Redesigning a nanobody against a molybdopterin-guanine dinucleotide biosynthesis protein

The target is the molybdopterin-guanine dinucleotide biosynthesis protein from Aquificota: MPKIVGVVGYHNTGKTTLIEKLSKELSLRGYKVGYIKHDPKGHGITDKEGSDTYRLFKVLDKVALLTEGKLTLWERVEDDPLHIVERYFSDFDVVILEGWKSLKGVKKIVLGDLPIEGFHMDESTSLEEVISYVML

The starting nanobody, numbered sequentially along its chain, is: QVQLQESGGGLVQPGGSLRLSCAASGSISSIRSAGWYRQAPGKQREPVAISLSLGSPKYAEPVKGRFTISRDNAQNKVYLQMNSLKPEDTAVYYCWLIDVDSDDPSWGQGTQVTVSS

Modelled complex:
Amino acid sequence: MPKIVGVVGYHNTGKTTLIEKLSKELSLRGYKVGYIKHDPKGHGITDKEGSDTYRLFKVLDKVALLTEGKLTLWERVEDDPLHIVERYFSDFDVVILEGWKSLKGVKKIVLGDLPIEGFHMDESTSLEEVISYVML
Amino acid sequence: QVQLQESGGGLVQPGGSLRLSCAASGSISSIRSAGWYRQAPGKQREPVAISLSLGSPKYAEPVKGRFTISRDNAQNKVYLQMNSLKPEDTAVYYCWLIDVDSDDPSWGQGTQVTVSS
């Protein structure tokens, strides 16, 4: 099983920027890194409305698009990131979850003043402090 | 500039103990955070223990209950007490620390620990 860490904080606290930096450095150290973002309100754009894949996903349980070496996969799943890690990321060293602040049993990096248990970082926190916490 | 020097490594039999020391010199005010990594031959460097500015120390699962990180802020030293040593603990051990006035870690040169019969 990969090491799993949640990155949590209020909107616009720099979660994705931190995850980019962390992912780059872990990858340079030879770790295989995965990422899952929580979007419970469905604000993200996952397909173009009216596209072939959009229309087919309305009537099919699984749809894929393979373009220029990139796979996009749509399927209906439960909101259970630990199951997704087990199913799709089992050969990874680290999986970073953006969100799921209430998920129990997962280490958390906390940005801003969100009042939950975890590693609370600020602008002075070194990337090495974060990596050491994640990889322990 | 902060410079780190590890000491206390050596050859020890399985079940034995060693205490690693990491002495900081140069323009250091106080230790904000510190940790120990280890690297066995042919393996990636891995964290062993961390002591962050807040909270209890944290340990890698293979060393929990056997290793203890501590620090002496007055003397700018970091320690790793290693008990019940196993052959799997054989590695070069590196300390790092971050001074309260710095954004970047300083790294030591490493000290060899060999656990063998």

All structures and binding outcomes here are computed rather than measured.

1. The first candidate changes the nanobody's isoleucine 98 to leucine and proline 105 to lysine, both in CDR3. Ile98 rests against target Ser126 and Glu129, and Pro105 against target Glu128. The call for this pair is that predicted binding is down. The candidate cannot be placed reliably on the target, so no contacts explain the loss. The starting design remains the running best.

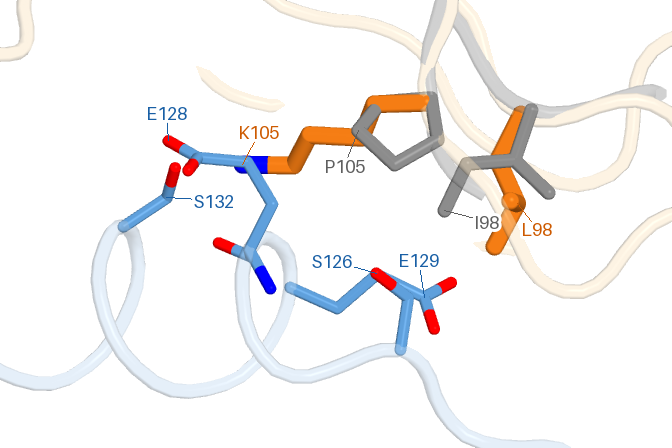
Proline 105 to lysine and isoleucine 98 to leucine, overlaid on the earlier pose, with old side chains gray, new ones orange and target Ser126, Glu128, Glu129 and Ser132 blue. These views use one predicted model apiece and draw its polar contacts as dashes; only those that persist from model to model count as bonds in the text.

2. This candidate changes tryptophan 96 to tyrosine, aspartate 103 to glutamine and proline 105 to serine, all in CDR3. Trp96 lies across Glu128 and Glu129 on a target helix, Pro105 also meets Glu128, and Asp103 grazes target Ser124 and Ser126. Note that modelled binding goes down sharply. No dependable pose emerges. A smaller ring and a looser loop may cover the helix poorly, though neither change is isolated.

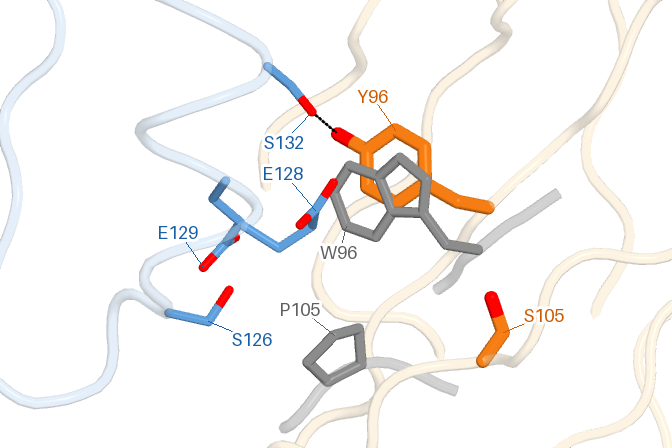
Tryptophan 96 to tyrosine and proline 105 to serine, beside target Ser126, Glu128, Glu129 and Ser132.

3. Next come leucine 54 to arginine in CDR2 and aspartate 103 to threonine. Leu54 has no lasting contact, while Asp103 skims target Ser124 and Ser126. If these changes go ahead, the running best is expected to be outperformed as a binder. The Thr103 backbone now hydrogen-bonds to target Ser126, while Arg54 has no steady partner in this model. Both changes make the nanobody more positive, which may suit this acidic site, and both are carried forward.

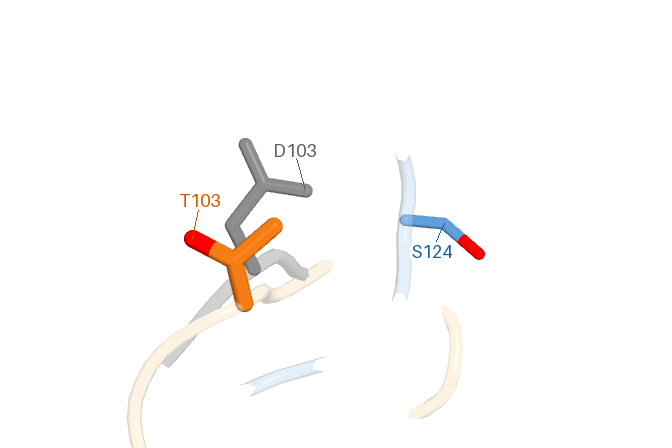
Aspartate 103 to threonine, beside target Ser124.

4. The changes are arginine 32 to tyrosine in CDR1, tryptophan 96 to lysine and proline 105 to lysine. Arg32 hydrogen-bonds to the target's Ser124 backbone and forms a salt bridge with its Glu129, while the other two cover target Glu128 and Glu129 between them. Predicted affinity, set against the running best, comes out behind. The nanobody shifts, and none of the new residues holds a contact, although its Arg54 reaches target Asp122. Positive charge is apparently no substitute for fit against these glutamates.

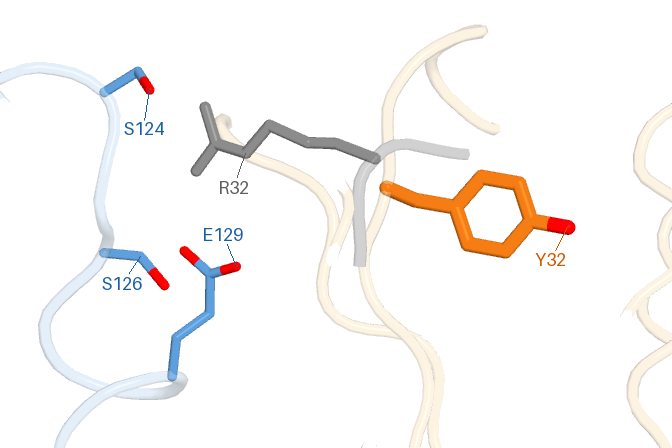
Arginine 32 to tyrosine, with target Ser124, Ser126 and Glu129.

5. A single CDR2 change, serine 53 to glycine, removes a side chain that has no regular contact with the target. The prediction: a better binder. Gly53 brushes target Glu129, and the nanobody's Tyr37 trades its hydrogen bond to target Ser132 for packing. These small shifts hardly explain the gain, but glycine may let the loop settle more comfortably. Gly53 joins the running best.

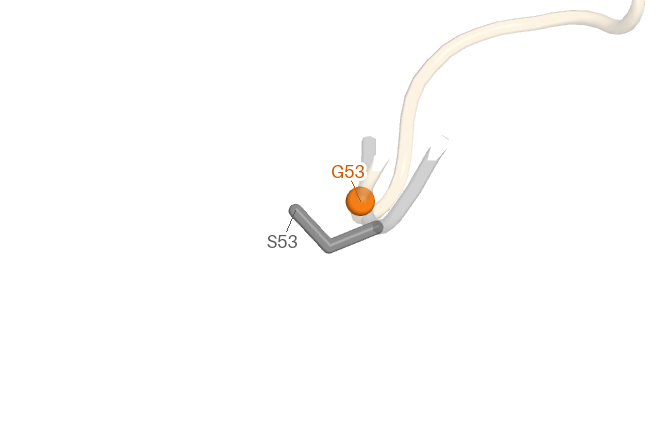
Serine 53 to glycine, with no target residue near enough to draw.

6. This candidate changes leucine 52 to proline in CDR2, where the leucine touches target Phe119 and Glu129. When the change is applied, predicted binding should persist about unchanged. Pro52 keeps the Phe119 contact, and the nanobody gains a hydrogen bond from its Gly53 backbone to target Glu129 while losing the Arg32 salt bridge. Gains and losses plausibly cancel, and the running best keeps leucine.

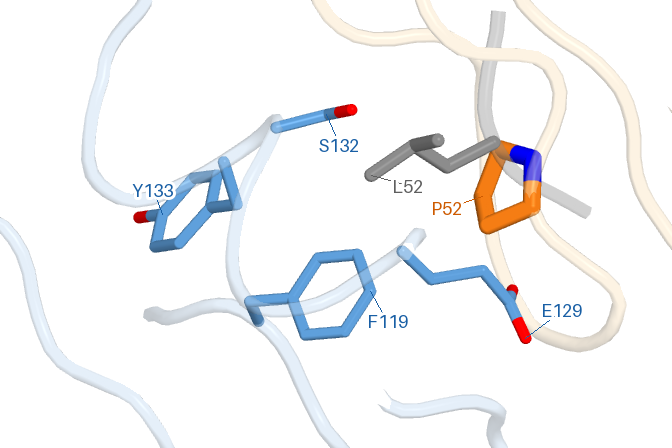
Leucine 52 to proline, with target Phe119, Glu129, Ser132 and Tyr133.

7. Here the changes are arginine 32 to valine, isoleucine 50 to glutamine and proline 105 to alanine. Arg32 bonds to target Ser124 and Glu129, Ile50 in CDR2 sits against target Ser132, Tyr133 and Leu136, and Pro105 meets target Glu128. The call is that computed binding is far down. Gln50 hydrogen-bonds to target Ser132 and Ala105 still reaches Glu128, but Val32 scarcely meets Glu129. Losing arginine's bonds and putting an amide on a largely hydrophobic patch may both contribute.

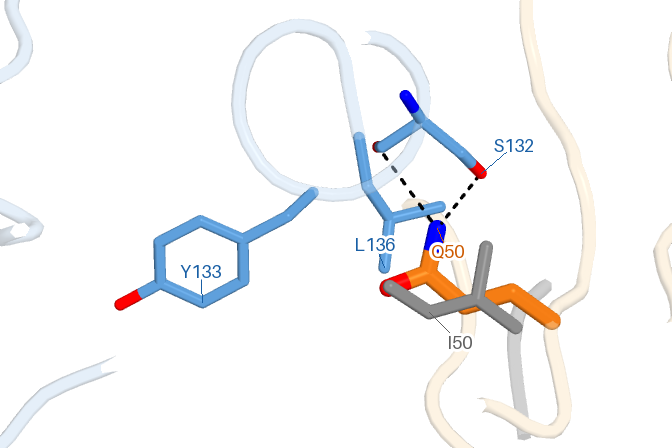
Isoleucine 50 to glutamine, with target Ser132, Tyr133 and Leu136.

8. Isoleucine 98 to threonine alters a CDR3 residue that leans on target Glu129. Note that predicted binding goes down. Thr98 leaves Glu129 and only grazes target Ser126. The shorter, more polar side chain probably fills this space less well, and the change is set aside.

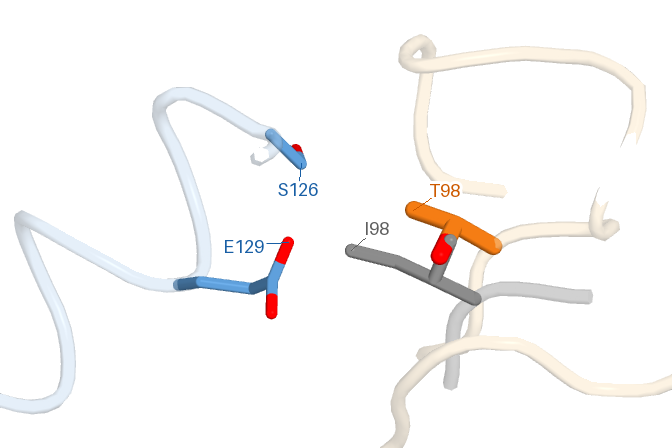
Isoleucine 98 to threonine, with target Ser126 and Glu129.

9. This candidate changes glycine 53 to serine and lysine 58 to arginine, both in CDR2. Gly53 lightly touches target Glu129, and Lys58 lies along target Tyr133. If the pair goes ahead, the running best is expected to be much the better binder. Arg58 retains the Tyr133 contact, Ser53 holds none, and the nanobody's Ala60 leaves target Leu136. Undoing candidate 5 probably accounts for part of the loss, and the bulkier arginine may add to it.

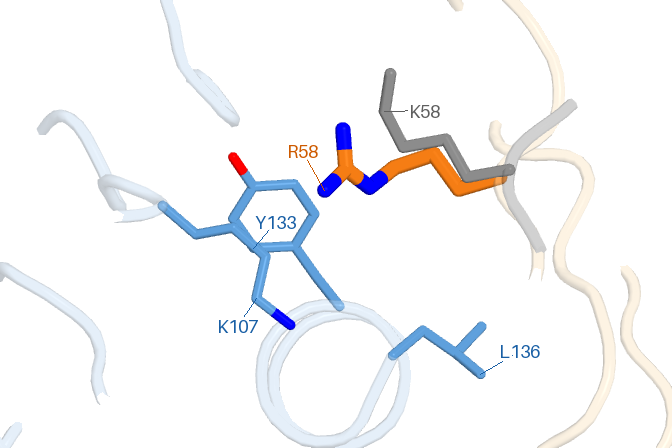
Lysine 58 to arginine, with target Lys107, Tyr133 and Leu136.

10. The changes are leucine 52 to proline, isoleucine 98 to threonine and aspartate 104 to glutamate. Leu52 contacts target Phe119 and Glu129, Ile98 also contacts Glu129, and Asp104 in CDR3 has no stable partner. Modelled affinity comes out ahead of the running best. Pro52 stays on target Phe119, Thr98 skims target Ser126, and Glu104 makes no lasting contact. The nanobody's Tyr37 gains packing against target Glu128 and a hydrogen bond to Ser132, but it did so in candidate 8 too, so the contacts leave the gain unexplained. Since Pro52 alone is neutral and Thr98 alone unfavorable, either Glu104 or the combination may be responsible. All three are carried forward.

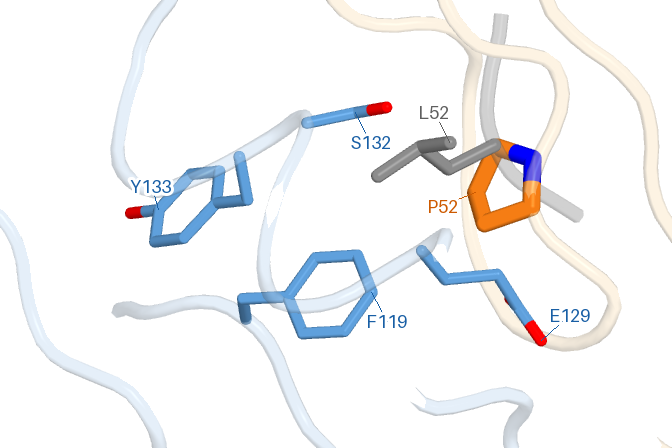
Leucine 52 to proline, shown among target Phe119, Glu129, Ser132 and Tyr133.

11. Next are tyrosine 59 to valine in CDR2 and proline 105 to tyrosine. Tyr59 just reaches target Leu136, and Pro105 rests on target Glu128. The prediction: a much worse binder. Both new residues keep those contacts, but the nanobody's Thr103 loses its hydrogen bond to target Ser126, and its Arg54 loses packing against target His120. Replacing proline with a large ring may reshape CDR3, although Val59 could share the blame.

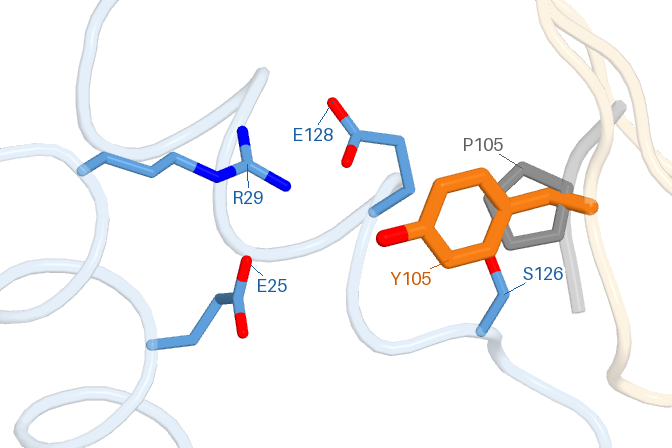
Proline 105 to tyrosine, with target Glu25, Arg29, Ser126 and Glu128.

12. This candidate changes serine 30 to glycine, arginine 54 to valine and lysine 58 to glutamate. Ser30 in CDR1 has no steady contact, and Lys58 meets target Tyr133. In the running best, Arg54 lies against target His120 and forms a salt bridge with Asp122. When these changes are applied, binding is expected to weaken. Glu58 still touches Tyr133, but Val54 holds neither partner, and the nanobody's Pro52 leaves target Phe119. The lost salt bridge and the added negative charge are both plausible causes.

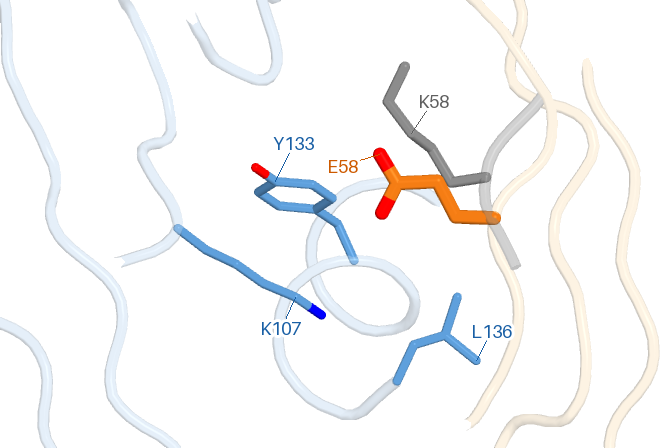
Lysine 58 to glutamate, with target Lys107, Tyr133 and Leu136.

13. The changes are arginine 54 to asparagine and tryptophan 96 to asparagine. Arg54 engages target His120 and Asp122, while Trp96 spans target Glu128 and Glu129. The call is that predicted binding is steeply down. Asn54 hydrogen-bonds to the His120 backbone but cannot form a salt bridge, and Asn96 hardly reaches Glu128. The nanobody's Ser33 and Tyr37 also lose their hydrogen bonds to the two glutamates, which suggests that the large ring helps organize its neighbors.

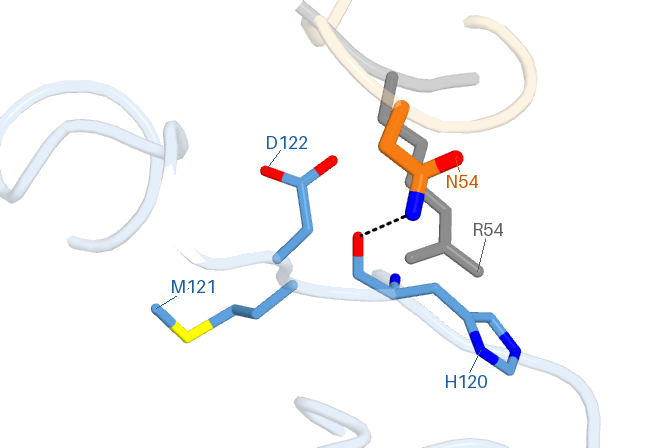
Arginine 54 to asparagine, with target His120, Met121 and Asp122.

14. This candidate combines arginine 32 to asparagine, isoleucine 50 to lysine and proline 52 to asparagine. Arg32 now rests on target Ser124, Ile50 on target Glu129 and Ser132, and Pro52 on target Phe119. Note that computed binding falls a long way. With no trustworthy pose, new contacts cannot be assigned. One possibility is that polar side chains at 50 and 52 spoil the close packing of CDR2.

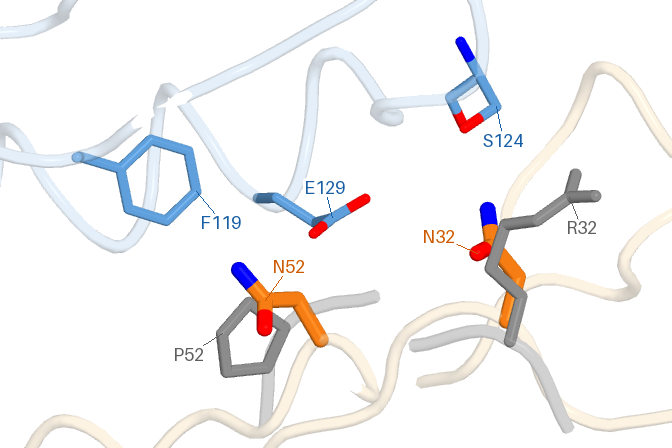
Arginine 32 to asparagine and proline 52 to asparagine, overlaid on the earlier pose with target Phe119, Ser124 and Glu129.

15. The changes are arginine 54 to tyrosine and threonine 103 to serine. Arg54 contacts target His120 and Asp122, while Thr103 touches target Ser124 and bonds through its own backbone to Ser126. If these go ahead, the running best is predicted to remain the better binder. Tyr54 finds no steady partner, Ser103 touches Ser126 without the hydrogen bond, and the nanobody's Ser33 loses its bond to target Glu129. Either change could loosen the hold on the target loop.

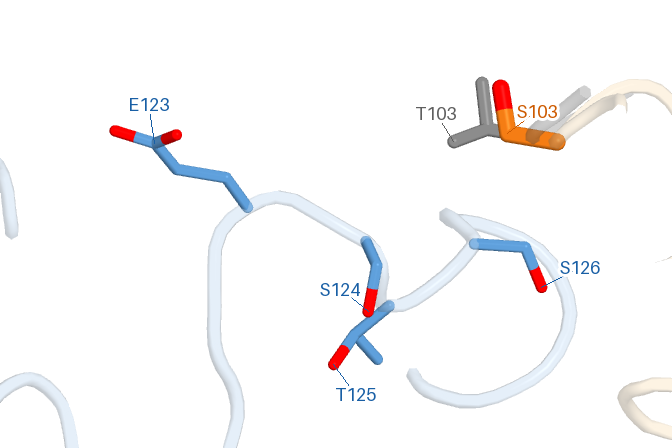
Threonine 103 to serine, with target Glu123, Ser124, Thr125 and Ser126.

The best design overall is candidate 10, which is predicted to bind far better than the start and has a confidently modelled interface. It carries Pro52, Gly53, Arg54, Thr98, Thr103 and Glu104.

Its sequence is: QVQLQESGGGLVQPGGSLRLSCAASGSISSIRSAGWYRQAPGKQREPVAISPGRGSPKYAEPVKGRFTISRDNAQNKVYLQMNSLKPEDTAVYYCWLTDVDSTEPSWGQGTQVTVSS

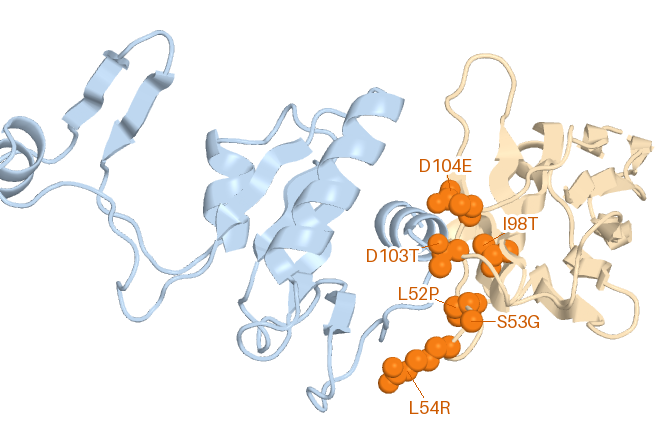
The final complex, with the target pale blue, the nanobody pale orange and the side chains that differ from the start as orange spheres.

The predictions favor a binder that covers the target helix around Glu128, Glu129 and Ser132 with rings and nonpolar side chains: Trp96, Pro105, Trp107 and Ile50. The nanobody's Ser33 and Tyr37 add hydrogen bonds there. Farther along, its Pro47 rests on target Met135 and Leu136, and its Lys58 on target Tyr133.

Facing the adjoining target loop, the predictions favor leucine or proline at nanobody position 52 for Phe119, arginine at 54 for His120 and Asp122, and threonine at 103 for Ser124 and Ser126. Glycine at 53 is the only gain traced to a single change, and threonine at 98 is favored only alongside Pro52 and Glu104.

The changes to avoid are replacements of the nanobody's Arg32, Ile50, Arg54, Lys58, Trp96 or Pro105. Every candidate that loses one is predicted to bind worse, although each also carries other changes. Acidic as the site is, the predictions give no support to trading well-packed rings for lysines.